User: The target is a predicted metal-binding, possibly nucleic acid-binding protein from Chthonomonadaceae, or one domain of it: MRLDISEIIREPGKSAHYTVHEPPLVDEDIECTDDIIGQLDFINTGDALLLRGSCDTCVMLPCSRCCTYYQQPVSLVIEEQFELRAISTGPRSLPHIVVVEEDESPIAGKLFDGNVFDLTEMLRQYILLNQPTQPLPPQHKDLCSLCHRRPEEALAELRSEQDIEPSGHPAFARLRELLEEQP

The starting minibinder is: GLREIILEAILNEIAVSPKYQKNRKRVYKFIMDPQDSKDMSKYENSEHKAKRLYRKIIYDVKKLLVKLRR

Structure prediction before any mutation:
Amino acid sequence: MRLDISEIIREPGKSAHYTVHEPPLVDEDIECTDDIIGQLDFINTGDALLLRGSCDTCVMLPCSRCCTYYQQPVSLVIEEQFELRAISTGPRSLPHIVVVEEDESPIAGKLFDGNVFDLTEMLRQYILLNQPTQPLPPQHKDLCSLCHRRPEEALAELRSEQDIEPSGHPAFARLRELLEEQP
Amino acid sequence: GLREIILEAILNEIAVSPKYQKNRKRVYKFIMDPQDSKDMSKYENSEHKAKRLYRKIIYDVKKLLVKLRR
């Protein structure tokens, strides 16, 4: 789904409310099992365009302990702010307003193509961001409901495999020094 | 700077995932690539730009980790 927001960005103080009801996203690393349902507001403050909203869906994820797939609920809290810039297209043309979005990611796409908002791209990025890095289905008395193993047993097996990884520690130590200078 | 702060936050997030720990060095190399000429100064003075950059870097790292598992 792509949304033309030209009308919203042209009038400072204008806002729009959209009900989000999108089909399940299926991508290389995303397998939604439910429709993506929620709301999204666009708000023109004059100098900026605000995006505020929330969406819910479910995804299939492999359990970190036993690799059995289970359905994981995912809740998205959408909060974005973009600069609005007036661009002169000629000495006798009225300036038009554009959404300024940085293009600094080699993989993640921009949310705006001119004044067209790519809702599907935003949902893809937010869903992947909100998938847990260690997916675990609900536990019962410290045991996985799927494989019936304790978390520490599964972690011990994975740590043994990780202990043979080469050391990257010197580069990581340098990073820590830089962070102590910055905060 | 900001790139290093983002790197540590991402590495801490994946540290609890045993399946991804073996790729920490590759994640470090991806984020700290010296060929990446991204100018961080415009992000350091803007909270919303920094948050969007952080989100996009996490997205890129997660995409990279999926490809490495296949």
């Amino acid at each position: 789904m792509r949304l033309d927001i030209s009308e919203i960005i042209r009038e400072p103080g204008k806002s729009a409310h959209y009900t989000v009801h999108e089909p399940p996203l299926v991508d290389e690393d995303i397998e939604c099992t439910d429709d993506i349902i929620g709301q999204l507001d666009f708000i023109n403050t004059g100098d900026a365009l605000l995006l505020r909203g929330s969406c819910d869906t479910c995804v299939m994820l492999p359990c970190s302990r036993c690799c059995t797939y289970y359905q994981q609920p995912v809740s998205l809290v959408i909060e974005e702010q973009f600069e609005l810039r007036a661009i002169s297209t000629g000495p006798r043309s009225l300036p038009h307003i554009v959404v300024v979005e940085e293009d600094e990611s080699p993989i993640a796409g921009k949310l705006f193509d001119g004044n067209v908002f790519d809702l599907t791209e935003m949902l893809r990025q937010y869903i992947l961001l909100n998938q847990p890095t260690q997916p675990l289905p609900p536990q019962h008395k410290d045991l996985c409901s799927l494989c019936h193993r304790r978390p520490e047993e599964a972690l011990a097996e994975l740590r043994s495999e990780q202990d043979i990884e080469p050391s990257g520690h010197p580069a990581f130590a340098r990073l820590r020094e830089l962070l102590e200078e910055q905060p | 700077g900001l790139r290093e702060i983002i790197l540590e936050a991402i590495l801490n997030e994946i540290a609890v995932s045993p399946k991804y720990q073996k790729n920490r060095k590759r994640v470090y190399k991806f984020i700290m690539d010296p060929q990446d000429s991204k100018d961080m100064s415009k992000y350091e003075n803007s909270e919303h730009k920094a948050k969007r950059l952080y989100r996009k870097i996490i997205y890129d790292v997660k995409k990279l980790l999926v490809k490495l598992r296949r």

Reply: All structures and binding effects here are computed predictions, not experimental measurements.

User: What does D60S do in the binder's fourth helix?

Reply: Predicted binding is reduced, so the starting design remains the incumbent. Binder Asp60 rests against target Ile107 and hydrogen-bonds to Ser105 and the Ala108 backbone in the same loop. The variant cannot be placed reliably, but the shorter serine may fail to reach those hydrogen-bond partners.

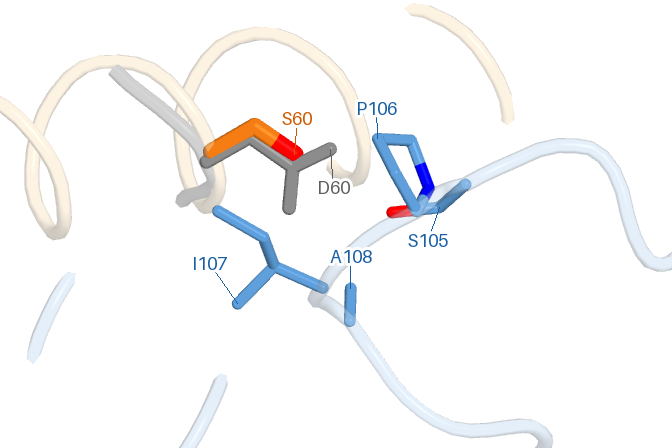
D60S laid onto the incumbent's pose near target Ser105, Ile107 and Ala108, with the old side chain gray, the new one orange and target residues blue. Dashes in these pictures mark polar contacts in a single prediction; the discussion ignores those that don't recur across predictions.

User: What about K63L, a turn further along?

Reply: It underperforms in silico and is dropped. Binder Lys63 forms salt bridges with target Asp27 and Asp29 while touching Ile107 and Leu128. No dependable pose emerges for the variant. Leucine could supply nonpolar contact but cannot pair with acids, which may explain the loss.

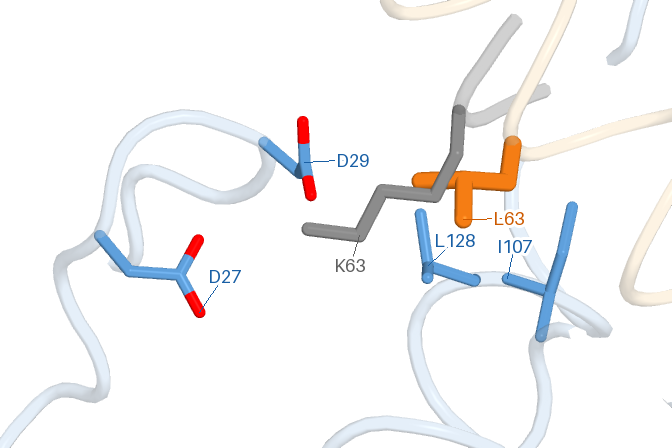
K63L with target Asp27, Asp29, Ile107 and Leu128.

User: How do the loop changes V16D and K38I fare together with P34I in helix 3?

Reply: The predicted effect is strongly positive, and this variant becomes the incumbent. Binder Val16 only grazes target Thr133 and Gln134, whereas Asp16 settles against Gln134, a plausible neighbor for a polar side chain. Binder Ile34 brushes target Ile107, where proline has no lasting contact, and Ile38 gives up the lysine's hydrogen bond to the target's Glu104 backbone.

The binder also shifts: its Arg55 trades target Gln125 and Tyr126 for the Glu79 backbone, and its Phe30 leaves target Pro106. No single change can take the credit.

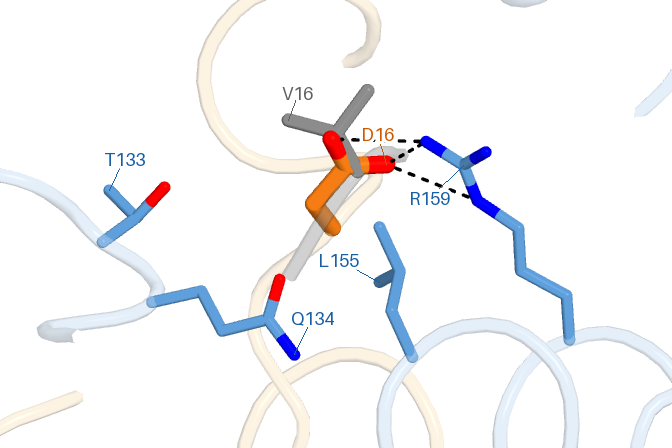
V16D with target Thr133, Gln134, Leu155 and Arg159.

User: And E13M in helix 1?

Reply: Predicted binding is essentially unchanged, so Glu13 stays. The glutamate lightly touches target Leu129 and Thr133, while methionine makes a backbone hydrogen bond to Thr133. Such a bond needs no particular side chain, which may explain the tolerance.

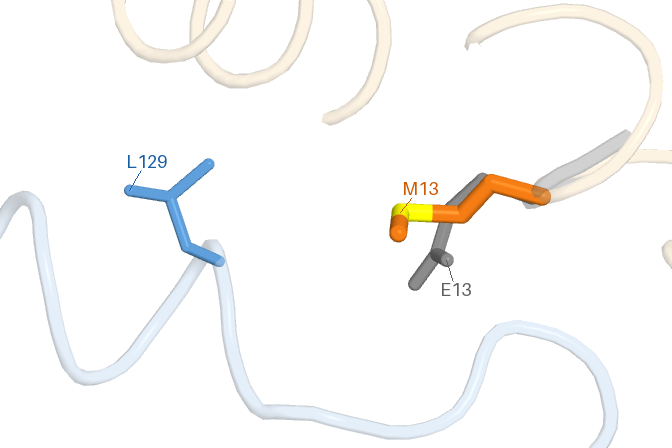
E13M beside target Leu129.

User: What happens with A15V in helix 1, K25Q in helix 3 and Y43G in a loop?

Reply: The combination is predicted to impair binding severely and is discarded. Binder Ala15 and Lys25 have no persistent target contact, but Tyr43 lies against target Glu102 and Glu104. Glycine removes that ring and loosens the backbone, making it a reasonable suspect. However, the variant has no trustworthy pose, and the other changes could contribute.

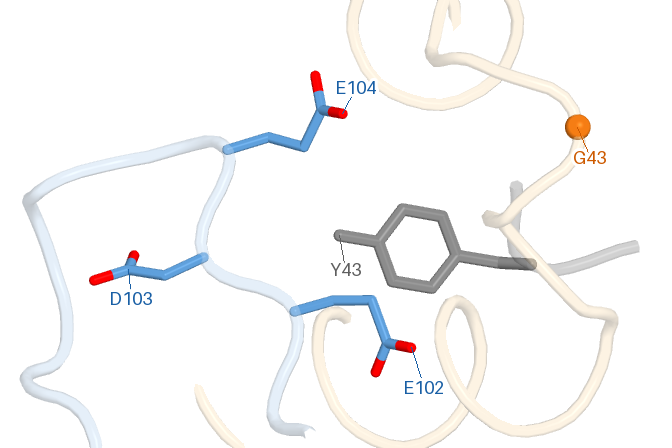
Y43G laid onto the incumbent's pose near target Glu102, Asp103 and Glu104.

User: What is the effect of Q21N in helix 2?

Reply: The predicted effect is neutral, and the incumbent stands. Binder Gln21 only skims target Gln162, and the shorter asparagine holds no regular contact, suggesting that this touch matters little.

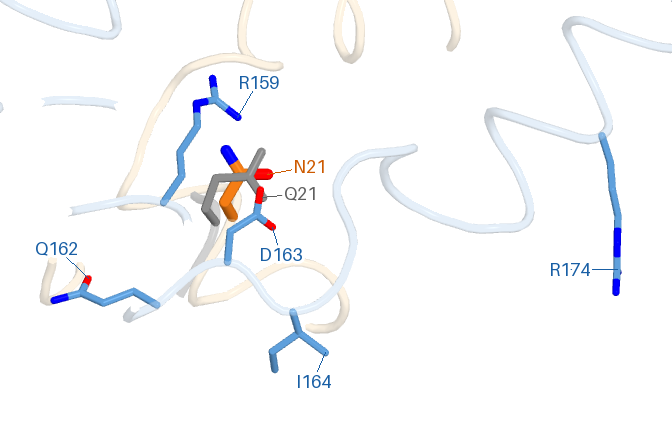
Q21N with target Arg159, Gln162 and Asp163.

User: How does K62F in helix 4 compare?

Reply: It underperforms in silico, so Lys62 is retained. The lysine touches target Leu128 and hydrogen-bonds to the backbones of Leu129 and Gln131. Phenylalanine contacts target Leu128, Leu129 and Thr133, but its ring cannot donate those bonds. The pose shifts too, and binder Arg52 loses its salt bridge to target Glu80. The nonpolar contact apparently does not repay the polar losses.

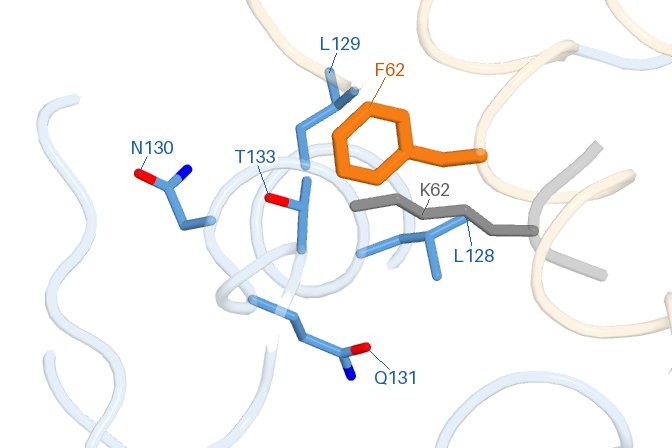
K62F with target Leu128, Leu129, Gln131 and Thr133.

User: Suppose the loop change K42N is combined with Y59Q and V66K in helix 4.

Reply: Predicted binding is greatly reduced, and none of these is kept. In the incumbent, Lys42 forms a salt bridge with target Glu104, Tyr59 sits against target Ala108, Gln125 and Leu128, and Val66 grazes target Glu28, Asp29 and Leu128. Losing the charge pair and the broad aromatic surface could both hurt, but the variant's placement is uncertain and the effects cannot be separated.

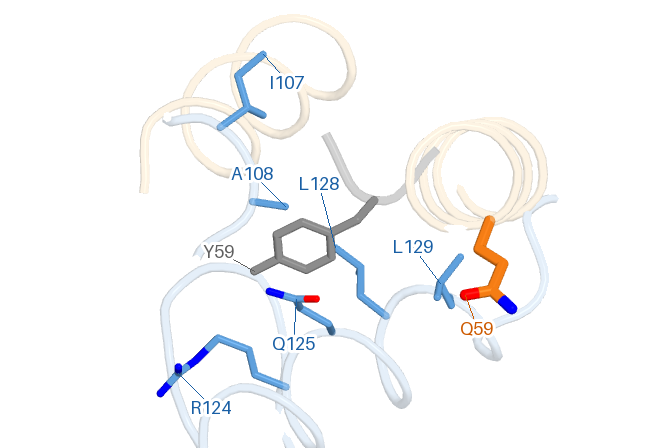
Y59Q laid onto the incumbent's pose near target Ala108, Gln125 and Leu128.

User: What does the charge reversal K19E do in helix 2?

Reply: It is predicted to improve binding and joins the incumbent. Binder Lys19 has no sustained target contact, and Glu19 only just reaches target Thr133, so local contacts do not explain the gain. An accompanying shift may matter: binder Lys56 gains a hydrogen bond to the target's Ala108 backbone and binder Arg69 meets target Pro62, while binder Arg70 leaves target Cys67.

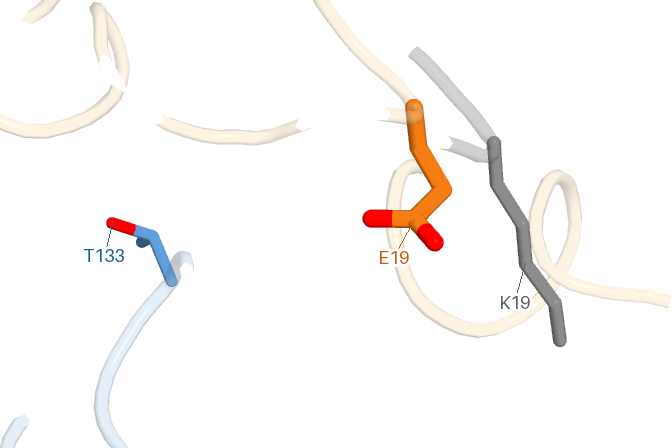
K19E beside target Thr133.

User: What about K49R, Y59N and D60I, all in helix 4?

Reply: The predicted effect is strongly negative, so the incumbent holds. Binder Lys49 contacts target Glu102, Tyr59 spans target Ala108, Arg124, Gln125 and Leu128, and Asp60 touches target Ile107. The variant yields no reliable arrangement. Replacing Tyr59 with a smaller amide again coincides with a large loss, which suggests that the ring matters, although neither variant isolates it.

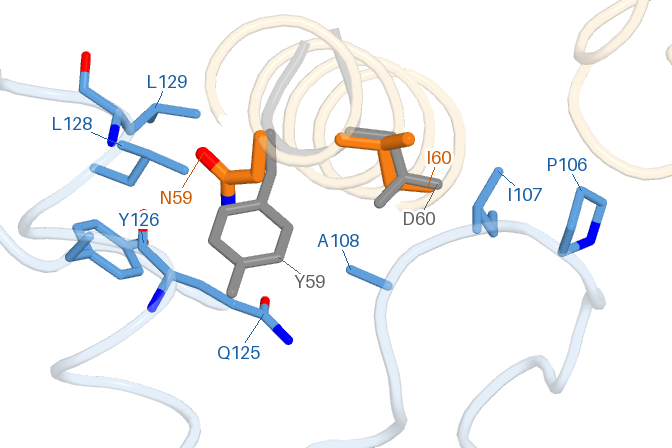
Y59N and D60I laid onto the incumbent's pose near target Ile107, Ala108, Gln125 and Leu128.

User: And Y28W in helix 3 with K56L and R69W in helix 4?

Reply: Predicted binding is reduced, and the variant is set aside. Binder Lys56 forms a salt bridge with target Glu101 and hydrogen-bonds to the backbones of Ala108 and Gly109. Leucine can do neither and, in a shifted pose, lies against target Asp103 and Ser105. Binder Arg52 also loses its bonds to target Gln81 and Glu102.

Binder Trp69 keeps the contact with target Pro62 and adds target Tyr69, while binder position 28 has no steady partner either way. The lost polar bonds are a plausible cause, though no change is tested alone.

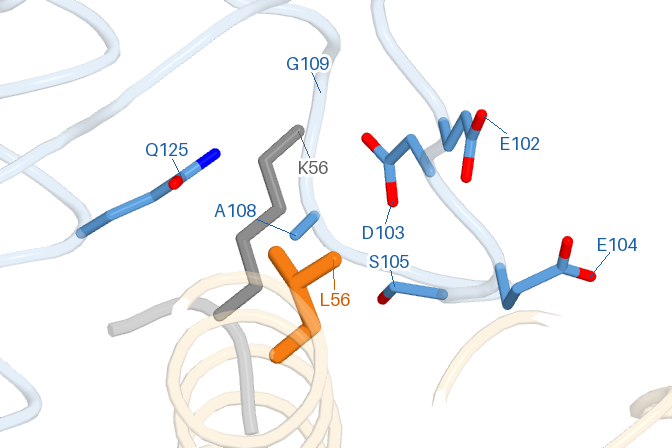
K56L with target Asp103, Ser105, Ala108 and Gly109.

User: How do E13G, Y28N and R55H, in helices 1, 3 and 4, perform?

Reply: Together they underperform in silico and are not carried forward. Binder Arg55 forms a salt bridge with target Glu80, hydrogen-bonds to the Glu79 backbone and touches Leu129. The shorter, mostly neutral histidine keeps only Leu129. Binder Gly13 loses the backbone bond to target Thr133, and position 28 still makes no stable contact.

Binder Lys51 gains a salt bridge to target Glu79, but binder Arg52 parts from target Gln81, Phe82 and Glu102. Poorer pairing by the arginines may be responsible, though glycine could also destabilize helix 1.

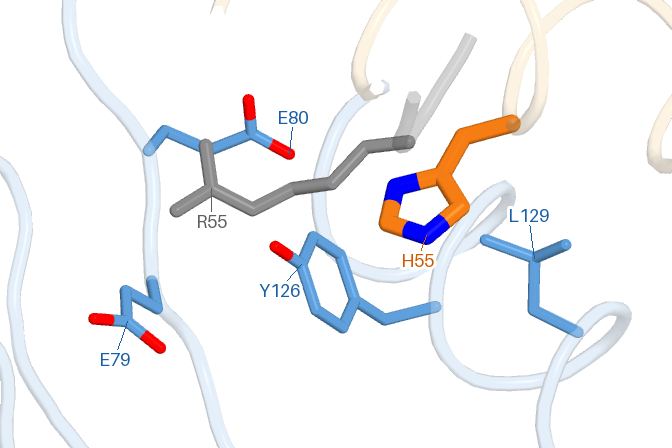
R55H with target Glu79, Glu80, Tyr126 and Leu129.

User: What comes of V66N in helix 4?

Reply: Predicted binding is about the same, so Val66 stays. Asparagine replaces the valine's glancing contacts with a hydrogen bond to target Asp29, but binder Lys63 loses its salt bridge to that same residue. The two effects may cancel.

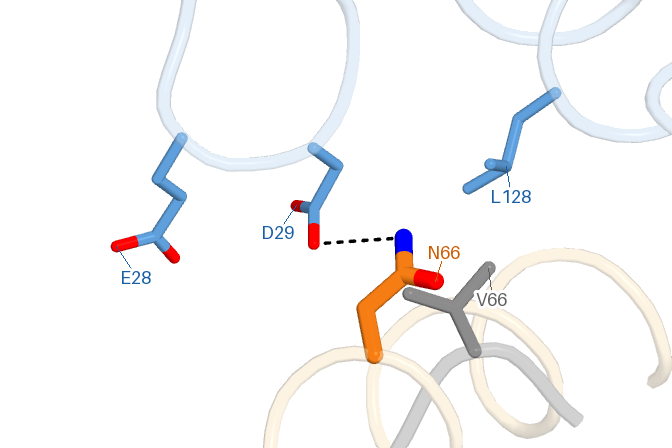
V66N with target Glu28, Asp29 and Leu128.

User: What does D60S do in the current incumbent?

Reply: Here predicted binding is improved, and the variant becomes the incumbent. In this background binder Asp60 touches target Ile107 but lacks the hydrogen bonds it makes in the starting design. Serine keeps that contact as the pose shifts. Binder Ile34 settles against target Ile107 and binder Ile38 against target Glu104, although binder Lys56 loses its bond to the target's Ala108 backbone.

A reading that fits both D60S results is that aspartate helps while it has hydrogen-bond partners. Without them, a small neutral residue may sit more easily beside this acidic target loop.

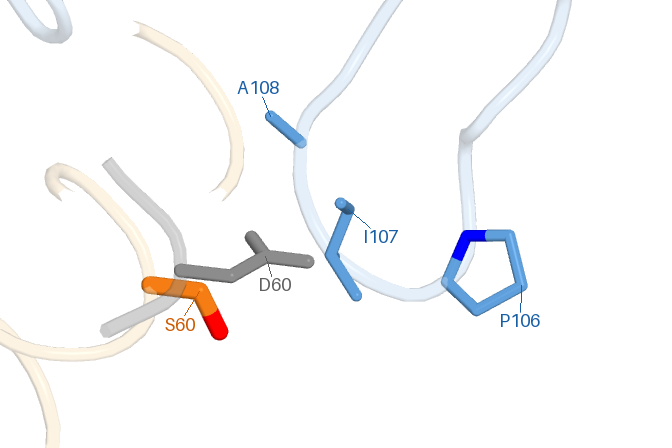
D60S with target Pro106, Ile107 and Ala108.

User: How about R69K, at the end of helix 4?

Reply: The predicted effect is negative, so Arg69 remains. Both side chains are positive and both touch target Pro62. The pose shifts, and binder Ser60 gains a hydrogen bond to the target's Ile107 backbone. These contacts do not account for the decline.

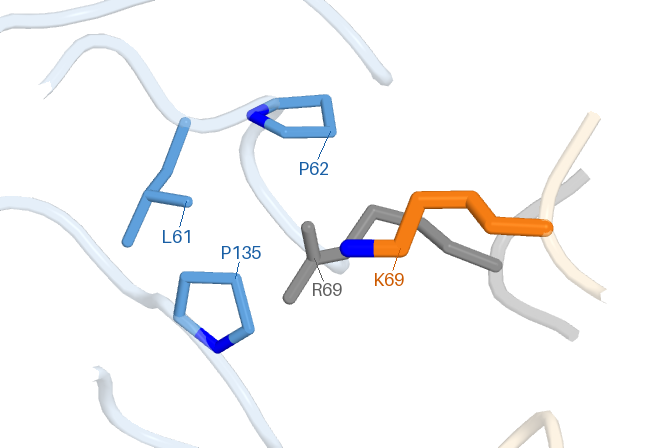
R69K with target Leu61, Pro62 and Pro135.

User: And R52K in the same helix?

Reply: It is predicted to impair binding and is not adopted. Binder Arg52 forms salt bridges with target Glu80 and Glu102, hydrogen-bonds to the Gln81 backbone and leans on Phe82. Lysine keeps only the backbone bond. As the binder moves, its Lys49 and Lys56 lose their salt bridges to target Glu102 and Glu101, respectively. Arginine's broad guanidinium group probably links several partners in a way that a single amine cannot.

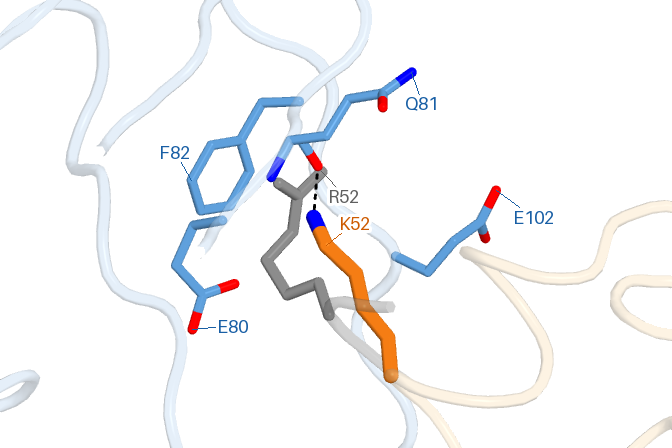
R52K with target Glu80, Gln81, Phe82 and Glu102.

User: Which design is best overall?

Reply: The incumbent carrying V16D, K19E, P34I, K38I and D60S far outperforms the start in silico, and its interface is predicted with confidence. Its sequence is: GLREIILEAILNEIADSPEYQKNRKRVYKFIMDIQDSIDMSKYENSEHKAKRLYRKIIYSVKKLLVKLRR

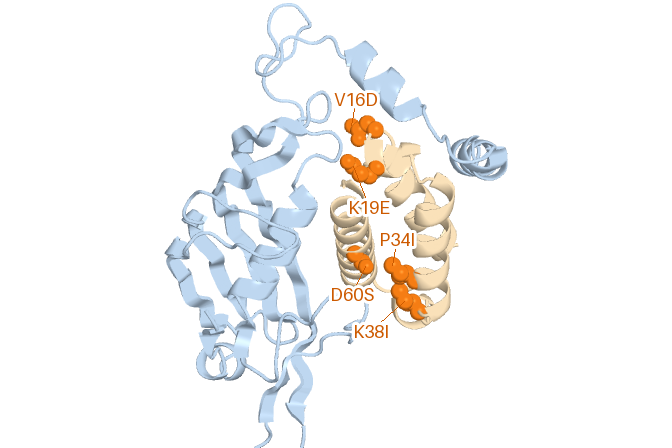
The whole final complex, with the target pale blue, the binder pale orange and side chains that differ from the start as orange spheres.

User: What does this target want from a binder?

Reply: The predictions favor an interface carried by helix 4, with long, positive side chains meeting the target's acids and backbone. Binder Arg52 links target Glu80 and Glu102, and Lys62 bonds to the target backbone at Leu129 and Gln131. Lysine is preferred to leucine at binder position 63, near target Asp29, and arginine to lysine at 69. Combined changes suggest, less firmly, keeping binder Arg55 for target Glu80, Lys56 for target Glu101, and the aromatic Tyr59 against target Ala108, Gln125 and Leu128.

Around that helix, the favored design puts Asp16 by target Thr133 and Gln134, Ile34 on target Ile107, and Ile38, Lys42 and Tyr43 by target Glu104, though their individual contributions are unresolved. Glutamate is favored over lysine at binder position 19, and serine at 60 in the background where aspartate lacks its hydrogen bonds.

The predictions argue against exchanging the bonded lysines for hydrophobic residues, removing the rings of binder Tyr43 and Tyr59, or assuming that lysine can stand in for arginine because the charge matches.